Student: The target is an ABM domain-containing protein from Micrococcales, possibly just one domain of it, and the binder is a nanobody.

Target sequence: MSKQFYQVIAHYQAIPEKSDEVAANLAQLAEASRNEPDNLSYTVSRALDNPHHFVIIESYGSKAGFAAHRESDHFQQIGVARIIPALEDRTVTAFYGDGSLD

Starting nanobody: EVQLVESGGGLVQAGGSLRLFCAASGFTSDVLLDAWLRQAPGKRREWVALILISGNTLYADSVKDRFTISRDNAKNTVSLQMNSLKPEDTAIYFCARLRFIGPTLWGQGTQVTVSS

Where do they meet?

Tutor: The site spans target helix residues such as F66, R70, F75 and V80, a loop around I84 and P85, and a strand from E88 to A94. Numbering is sequential along each chain, with no antibody scheme. All structures and outcomes here are computed, and none has been checked by experiment. Each candidate is made from and compared with the current lead, the best design so far.

Student: The binder's L33, in CDR1, rests against target I84. Is the nanobody a worse binder after L33->I?

Tutor: Yes, it is predicted to bind worse, so the starting design remains the current lead. Isoleucine touches target V80 as well as I84, and the backbone of binder V31 gains a hydrogen bond to target R70. These added contacts don't explain the decline.

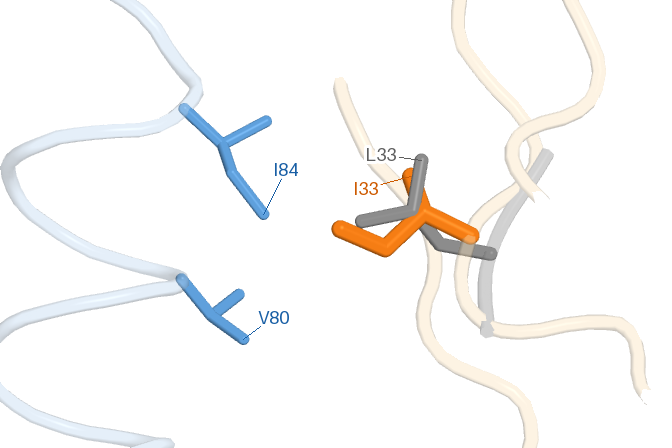
Binder mutation L33->I, with the old side chain in gray, the new one in orange, and target V80 and I84 in blue. Here and below, any dashes link polar atoms that lie close in one sampled model; the text goes by what most predictions agree on, which may be fewer bonds.

Student: In CDR3, binder I101 nestles against target F66, V92, T93 and A94. Is I101->F something I'd regret ordering?

Tutor: Probably; predicted binding gets worse. There is no reliable bound arrangement to read contacts from, but a rigid aromatic ring may fit poorly where isoleucine sits.

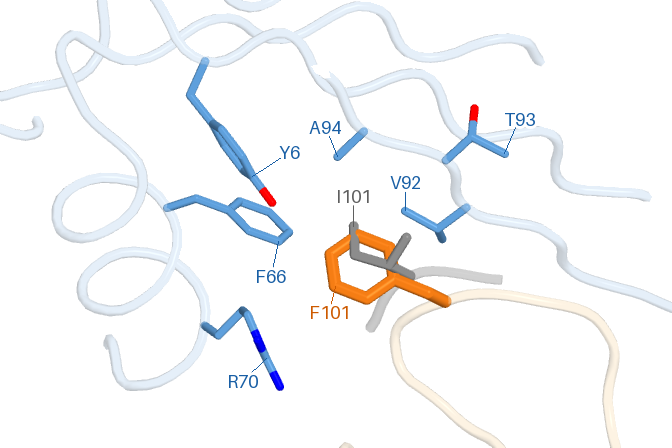
Binder mutation I101->F beside target F66, V92, T93 and A94.

Student: How would you characterise the impact of I101->V, against those same target residues, on the bound state?

Tutor: The modelled bound state is about as stable as before, and the current lead keeps isoleucine. Valine reaches the same partners, although binder T104 loses its backbone-to-backbone hydrogen bond with target R90. Both side chains branch at the beta carbon, next to the backbone, which may make valine an adequate substitute.

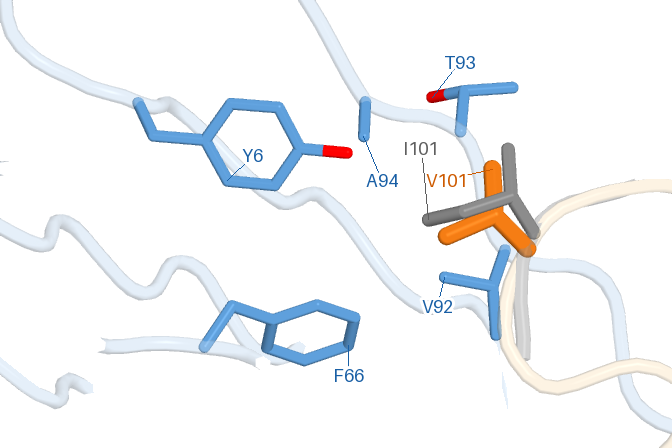
Binder mutation I101->V with target F66, V92, T93 and A94.

Student: Binder L32, in CDR1, lies against target F75. If we swap in L32->R, does the nanobody hold on any differently?

Tutor: Yes, it is predicted to lose much of its hold, and its placement becomes uncertain. A likely reason is that a long, charged side chain replaces a nonpolar one shaped to sit against the ring. Burying a charge without a partner is costly.

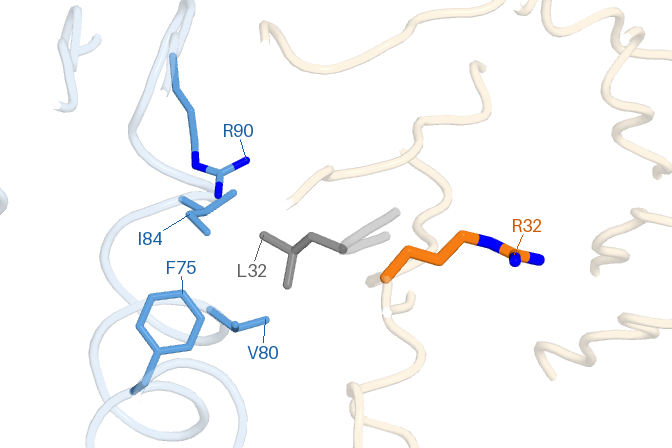
Binder mutation L32->R near target F75, V80, I84 and R90.

Student: Back at binder I101, between target F66 and the strand, does I101->M improve binding?

Tutor: No, it is expected to bind worse. Methionine keeps target V92 and A94 but loses F66 and T93. Binder T104 also loses its backbone pairing with target R90, while binder W47 gains a hydrogen bond to the backbone of target P85. Being hydrophobic seems insufficient here: a flexible, unbranched chain may fill the space less well.

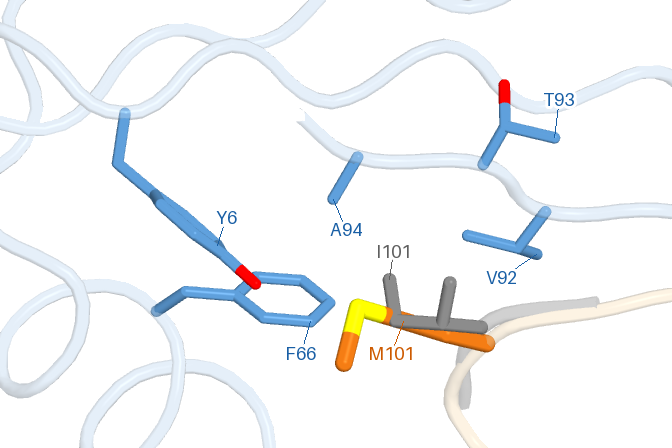
Binder mutation I101->M alongside target F66, V92, T93 and A94.

Student: What's the binding outcome of I101->W, on that same patch?

Tutor: A large predicted reduction. The candidate has no trustworthy docked structure, so the cause is an inference: tryptophan's double ring is probably too bulky for the space.

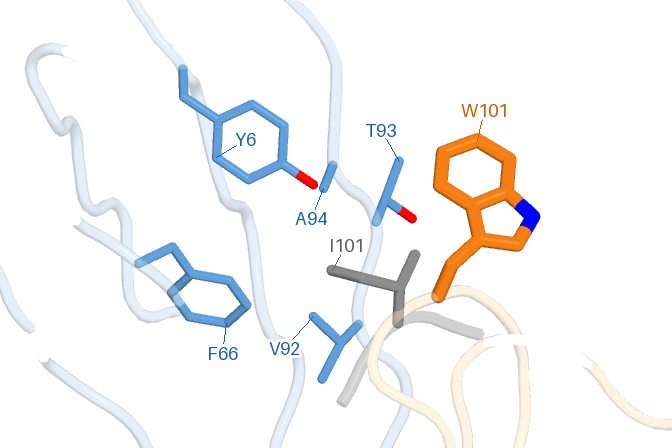
Binder mutation I101->W among target Y6, F66, V92 and A94.

Student: Binder L33 still contacts target I84. Does L33->W make a worse binder than the current lead?

Tutor: Yes, far worse in the prediction, with no dependable picture of the complex. Tryptophan may crowd the surface. Since isoleucine also falls short, leucine's particular shape seems to matter.

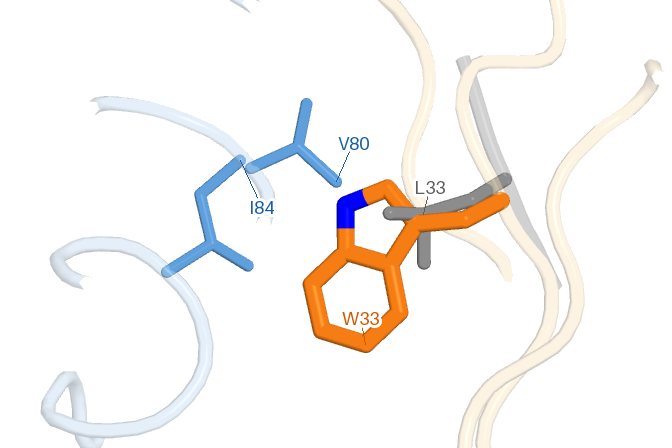
Binder mutation L33->W next to target V80 and I84.

Student: Binder G102, in CDR3, forms a backbone-to-backbone hydrogen bond with target V92. Would I regret ordering G102->S?

Tutor: Probably; computed binding gets much worse, and how the chains meet is unclear. Glycine has only a hydrogen for a side chain and can adopt backbone angles that other residues resist. Either property might be needed to lie against the target strand.

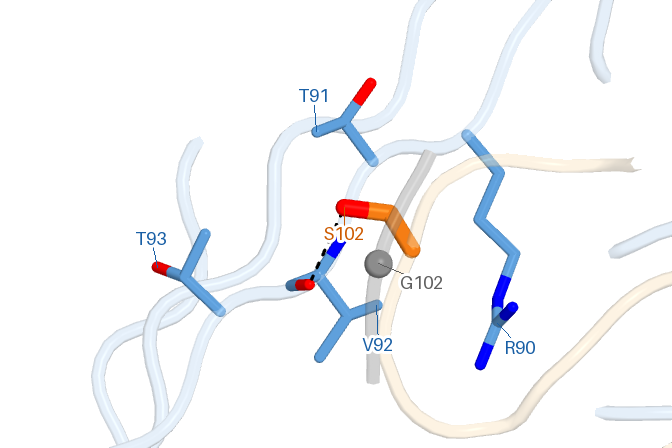
Binder mutation G102->S by target R90, T91, V92 and T93.

Student: How does G102->N, at that same link to target V92, affect the bound state?

Tutor: The modelled bound state is strongly destabilised, again without a credible placement. Asparagine tolerates some glycine-like backbone angles, so this hints that there may simply be no room for a side chain.

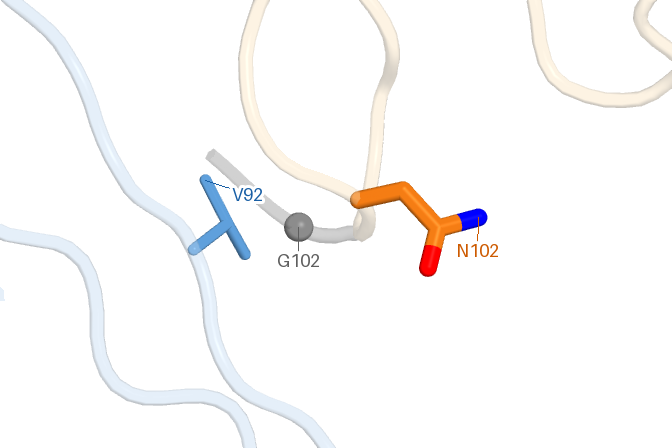
Binder mutation G102->N with target V92.

Student: Binder R99, in CDR3, hydrogen-bonds through its backbone to target R90. With R99->L, does the nanobody hold on any differently?

Tutor: Yes, it is predicted to hold on better, and this becomes the current lead. The backbone bond persists, so the contacts don't explain the gain. Perhaps removing a positive charge eases repulsion from target R90, or leucine favors the loop's bound shape.

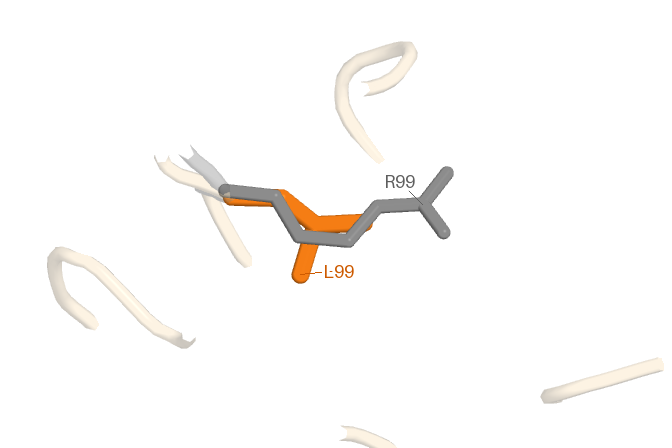
Binder mutation R99->L, with no target residue close enough to be drawn.

Student: Binder L58, in CDR2, touches target A81. Does L58->W make it bind better?

Tutor: No, predicted binding is worse. Tryptophan contacts target P85 instead of A81, suggesting that the large ring cannot settle where leucine does against the helix.

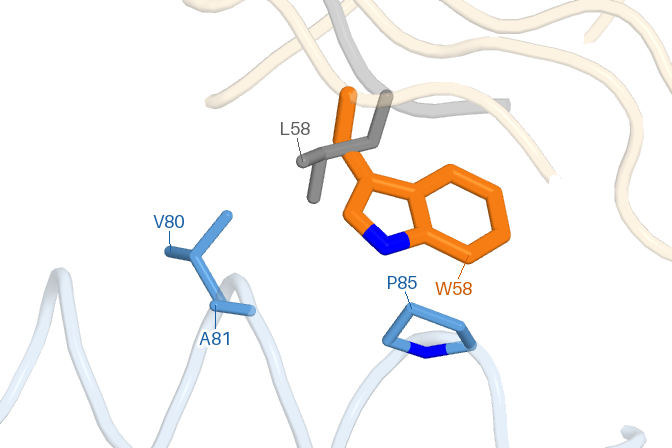
Binder mutation L58->W near target V80, A81 and P85.

Student: With R99->L in place, binder I101 still meets target F66, V92, T93 and A94. What's the outcome of I101->F in this background?

Tutor: A large reduction in computed binding. The ring reaches target Y6 and keeps F66 and A94, but gives up V92 and T93. A new aromatic neighbour apparently cannot replace a close fit along the strand.

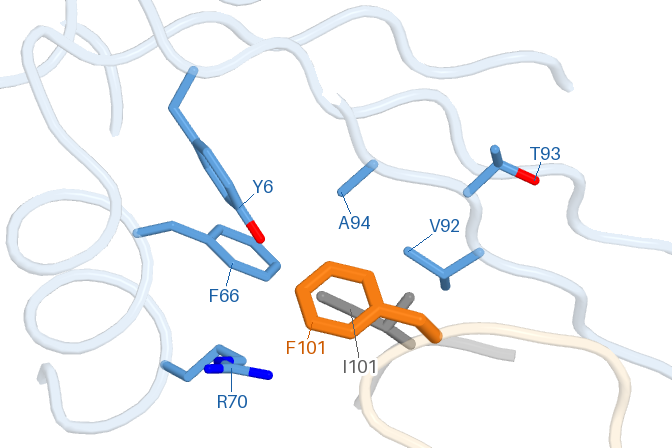
Binder mutation I101->F amid target Y6, F66, V92, T93 and A94.

Student: Binder F100, in CDR3, leans on target R70 and F75. Is the nanobody a worse binder after F100->Y?

Tutor: No, it is predicted to bind about the same, and the current lead is unchanged. Tyrosine touches the same residues, and its hydroxyl appears to add little.

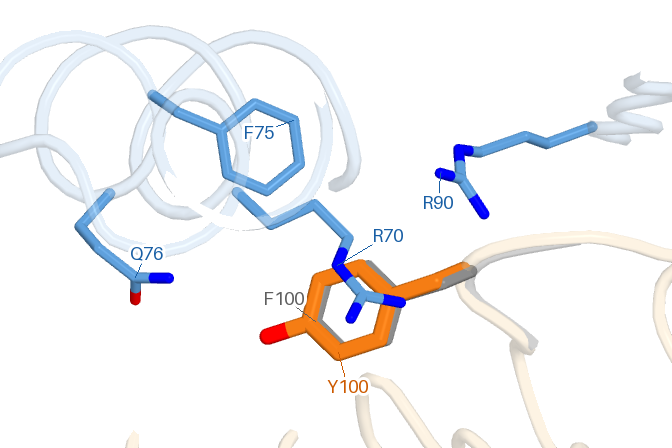
Binder mutation F100->Y beside target R70, F75, Q76 and R90.

Student: Would I regret ordering I101->Y, replacing the binder's isoleucine against target F66 and the strand?

Tutor: Probably; predicted binding gets far worse. Tyrosine hydrogen-bonds to target Y6 and contacts Y6, F66 and A94, but loses V92 and T93. The salt bridge from binder D30 to target R70 also goes. As with the other aromatics, poor shape is the likely problem, even with a new hydrogen bond.

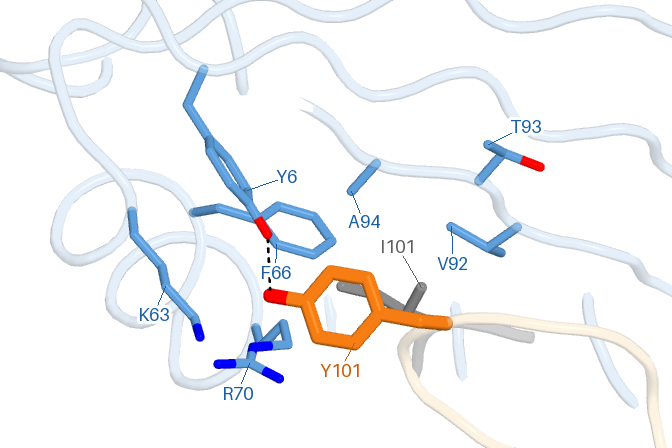
Binder mutation I101->Y with target Y6, F66, R70, V92, T93 and A94.

Student: Binder L52, in CDR2, sits against target V80. How would you characterise the impact of L52->T?

Tutor: The modelled bound state is stabilised, so L52->T joins R99->L in the current lead. Threonine only grazes target Q76 and V80, so closer packing isn't the explanation. A smaller, more polar residue may suit a partly exposed position.

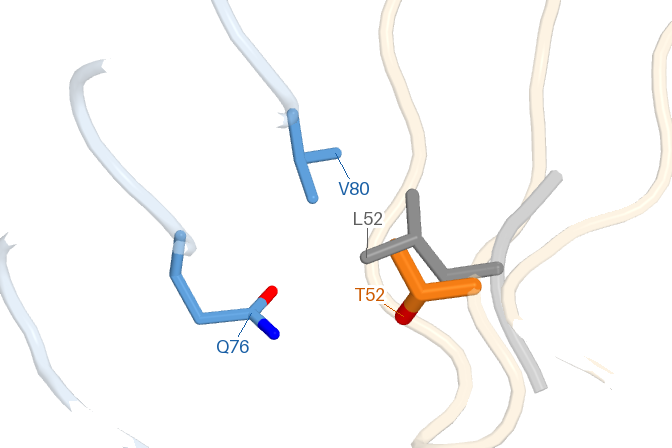
Binder mutation L52->T next to target Q76 and V80.

Student: In this lead, binder F100 rests on just target R70. If we swap in F100->V, does the hold change?

Tutor: Yes, the predicted hold improves, and the mutation is carried forward. Valine still touches target R70, while binder L50 gains contact with target V80 and binder L98 with target R90. Binder D30 loses its salt bridge to target R70, and binder I101 leaves target F66. The smaller side chain may let the surrounding surfaces settle together better.

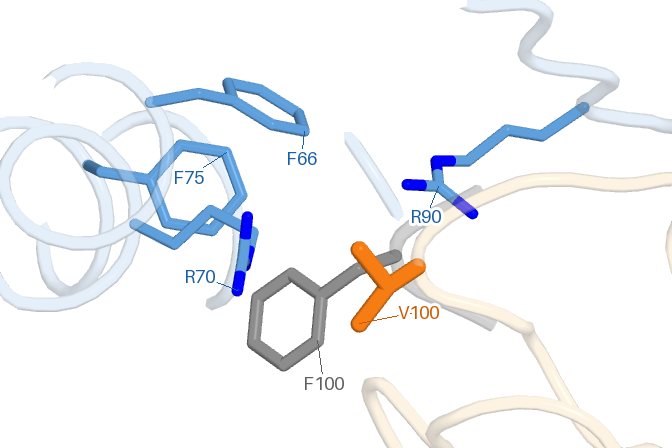
Binder mutation F100->V among target F66, R70, F75 and R90.

Student: Binder P103, in CDR3, only brushes target R90 and T91. Does P103->Q make it bind better?

Tutor: No, predicted binding stays about the same, so proline is kept. Glutamine makes fuller contact with target T91, but neither that contact nor proline's rigidity seems decisive.

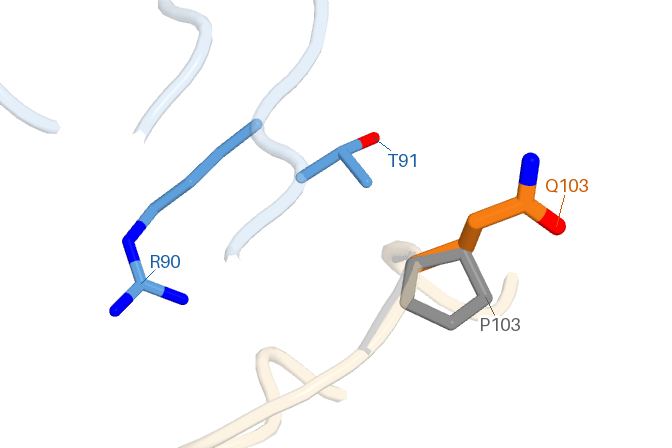
Binder mutation P103->Q by target R90 and T91.

Student: Binder L32 still lies against target F75. What's the binding outcome of L32->I?

Tutor: A predicted reduction. Isoleucine contacts target R70 instead of F75. It is as large as leucine and similarly nonpolar, so moving the branch point probably spoils the fit against the ring.

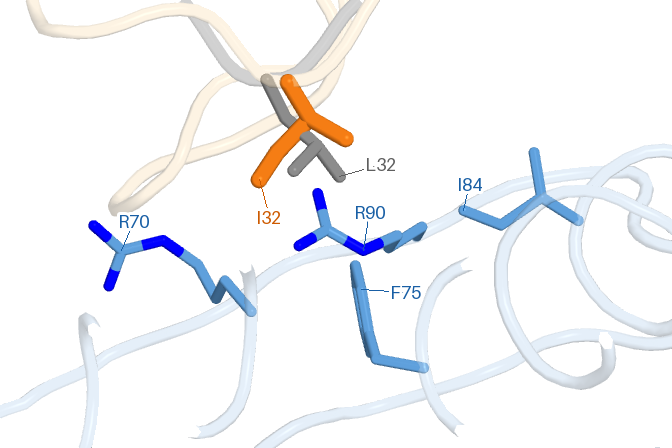
Binder mutation L32->I near target R70, F75, I84 and R90.

Student: Binder V100 touches target R70. Does V100->Y give a worse binder than the current lead?

Tutor: Yes, it is expected to bind worse. Tyrosine contacts target R70 and F75. Binder D30 regains its salt bridge, binder I101 regains target F66, and binder T104 hydrogen-bonds to target D89. However, binder L50 and L98 lose target V80 and R90, respectively. That largely reverses the changes seen with valine, suggesting that the packing a small residue allows is worth more than the restored contacts.

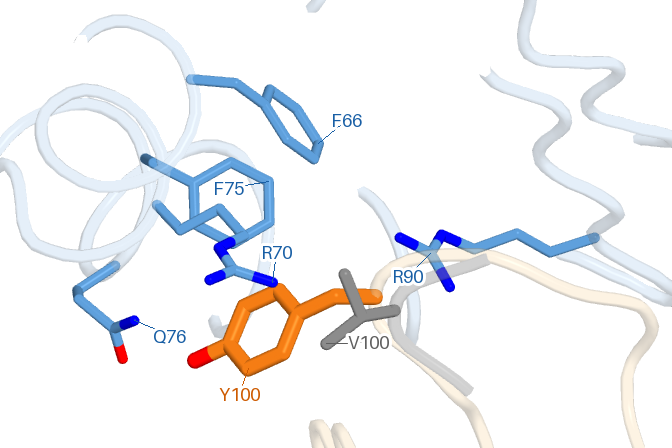
Binder mutation V100->Y alongside target F66, R70, F75 and R90.

Student: Which design comes out best overall?

Tutor: The one carrying R99->L, L52->T and F100->V. It is predicted to bind far better than the starting nanobody, and its interface is modelled with confidence.

Final sequence: EVQLVESGGGLVQAGGSLRLFCAASGFTSDVLLDAWLRQAPGKRREWVALITISGNTLYADSVKDRFTISRDNAKNTVSLQMNSLKPEDTAIYFCARLLVIGPTLWGQGTQVTVSS

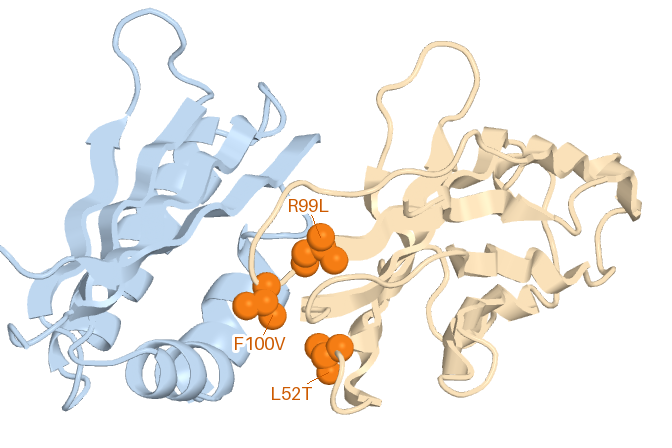
The whole final complex, with the target in pale blue, the binder in pale orange, and the side chains that differ from the start as orange spheres.

Student: So what does this target want from a binder?

Tutor: The predictions favor a CDR3 that lies closely along the target strand, with binder G102 and T104 pairing backbone to backbone with target V92 and R90. In that loop they favor glycine at 102, a compact beta-branched residue such as isoleucine or valine at 101, valine over an aromatic at 100, and leucine over arginine at 99.

Beside the strand they favor well-fitted nonpolar contacts: binder L32 on target F75, binder L33, L50 and L98 across target V80 and I84, and binder L58 on target A81. Binder position 52 does better with the smaller, polar threonine. In the framework, binder W47 meets the target loop around P85, and binder R44 forms salt bridges with target E17 and E88, although no candidate tests either residue.

The predictions argue against aromatics or methionine at binder position 101, serine or asparagine at 102, tryptophan at 33 or 58, arginine at 32, and even isoleucine at 32 or 33. On this surface they favor side chains of modest size and matching shape over added bulk or extra contacts.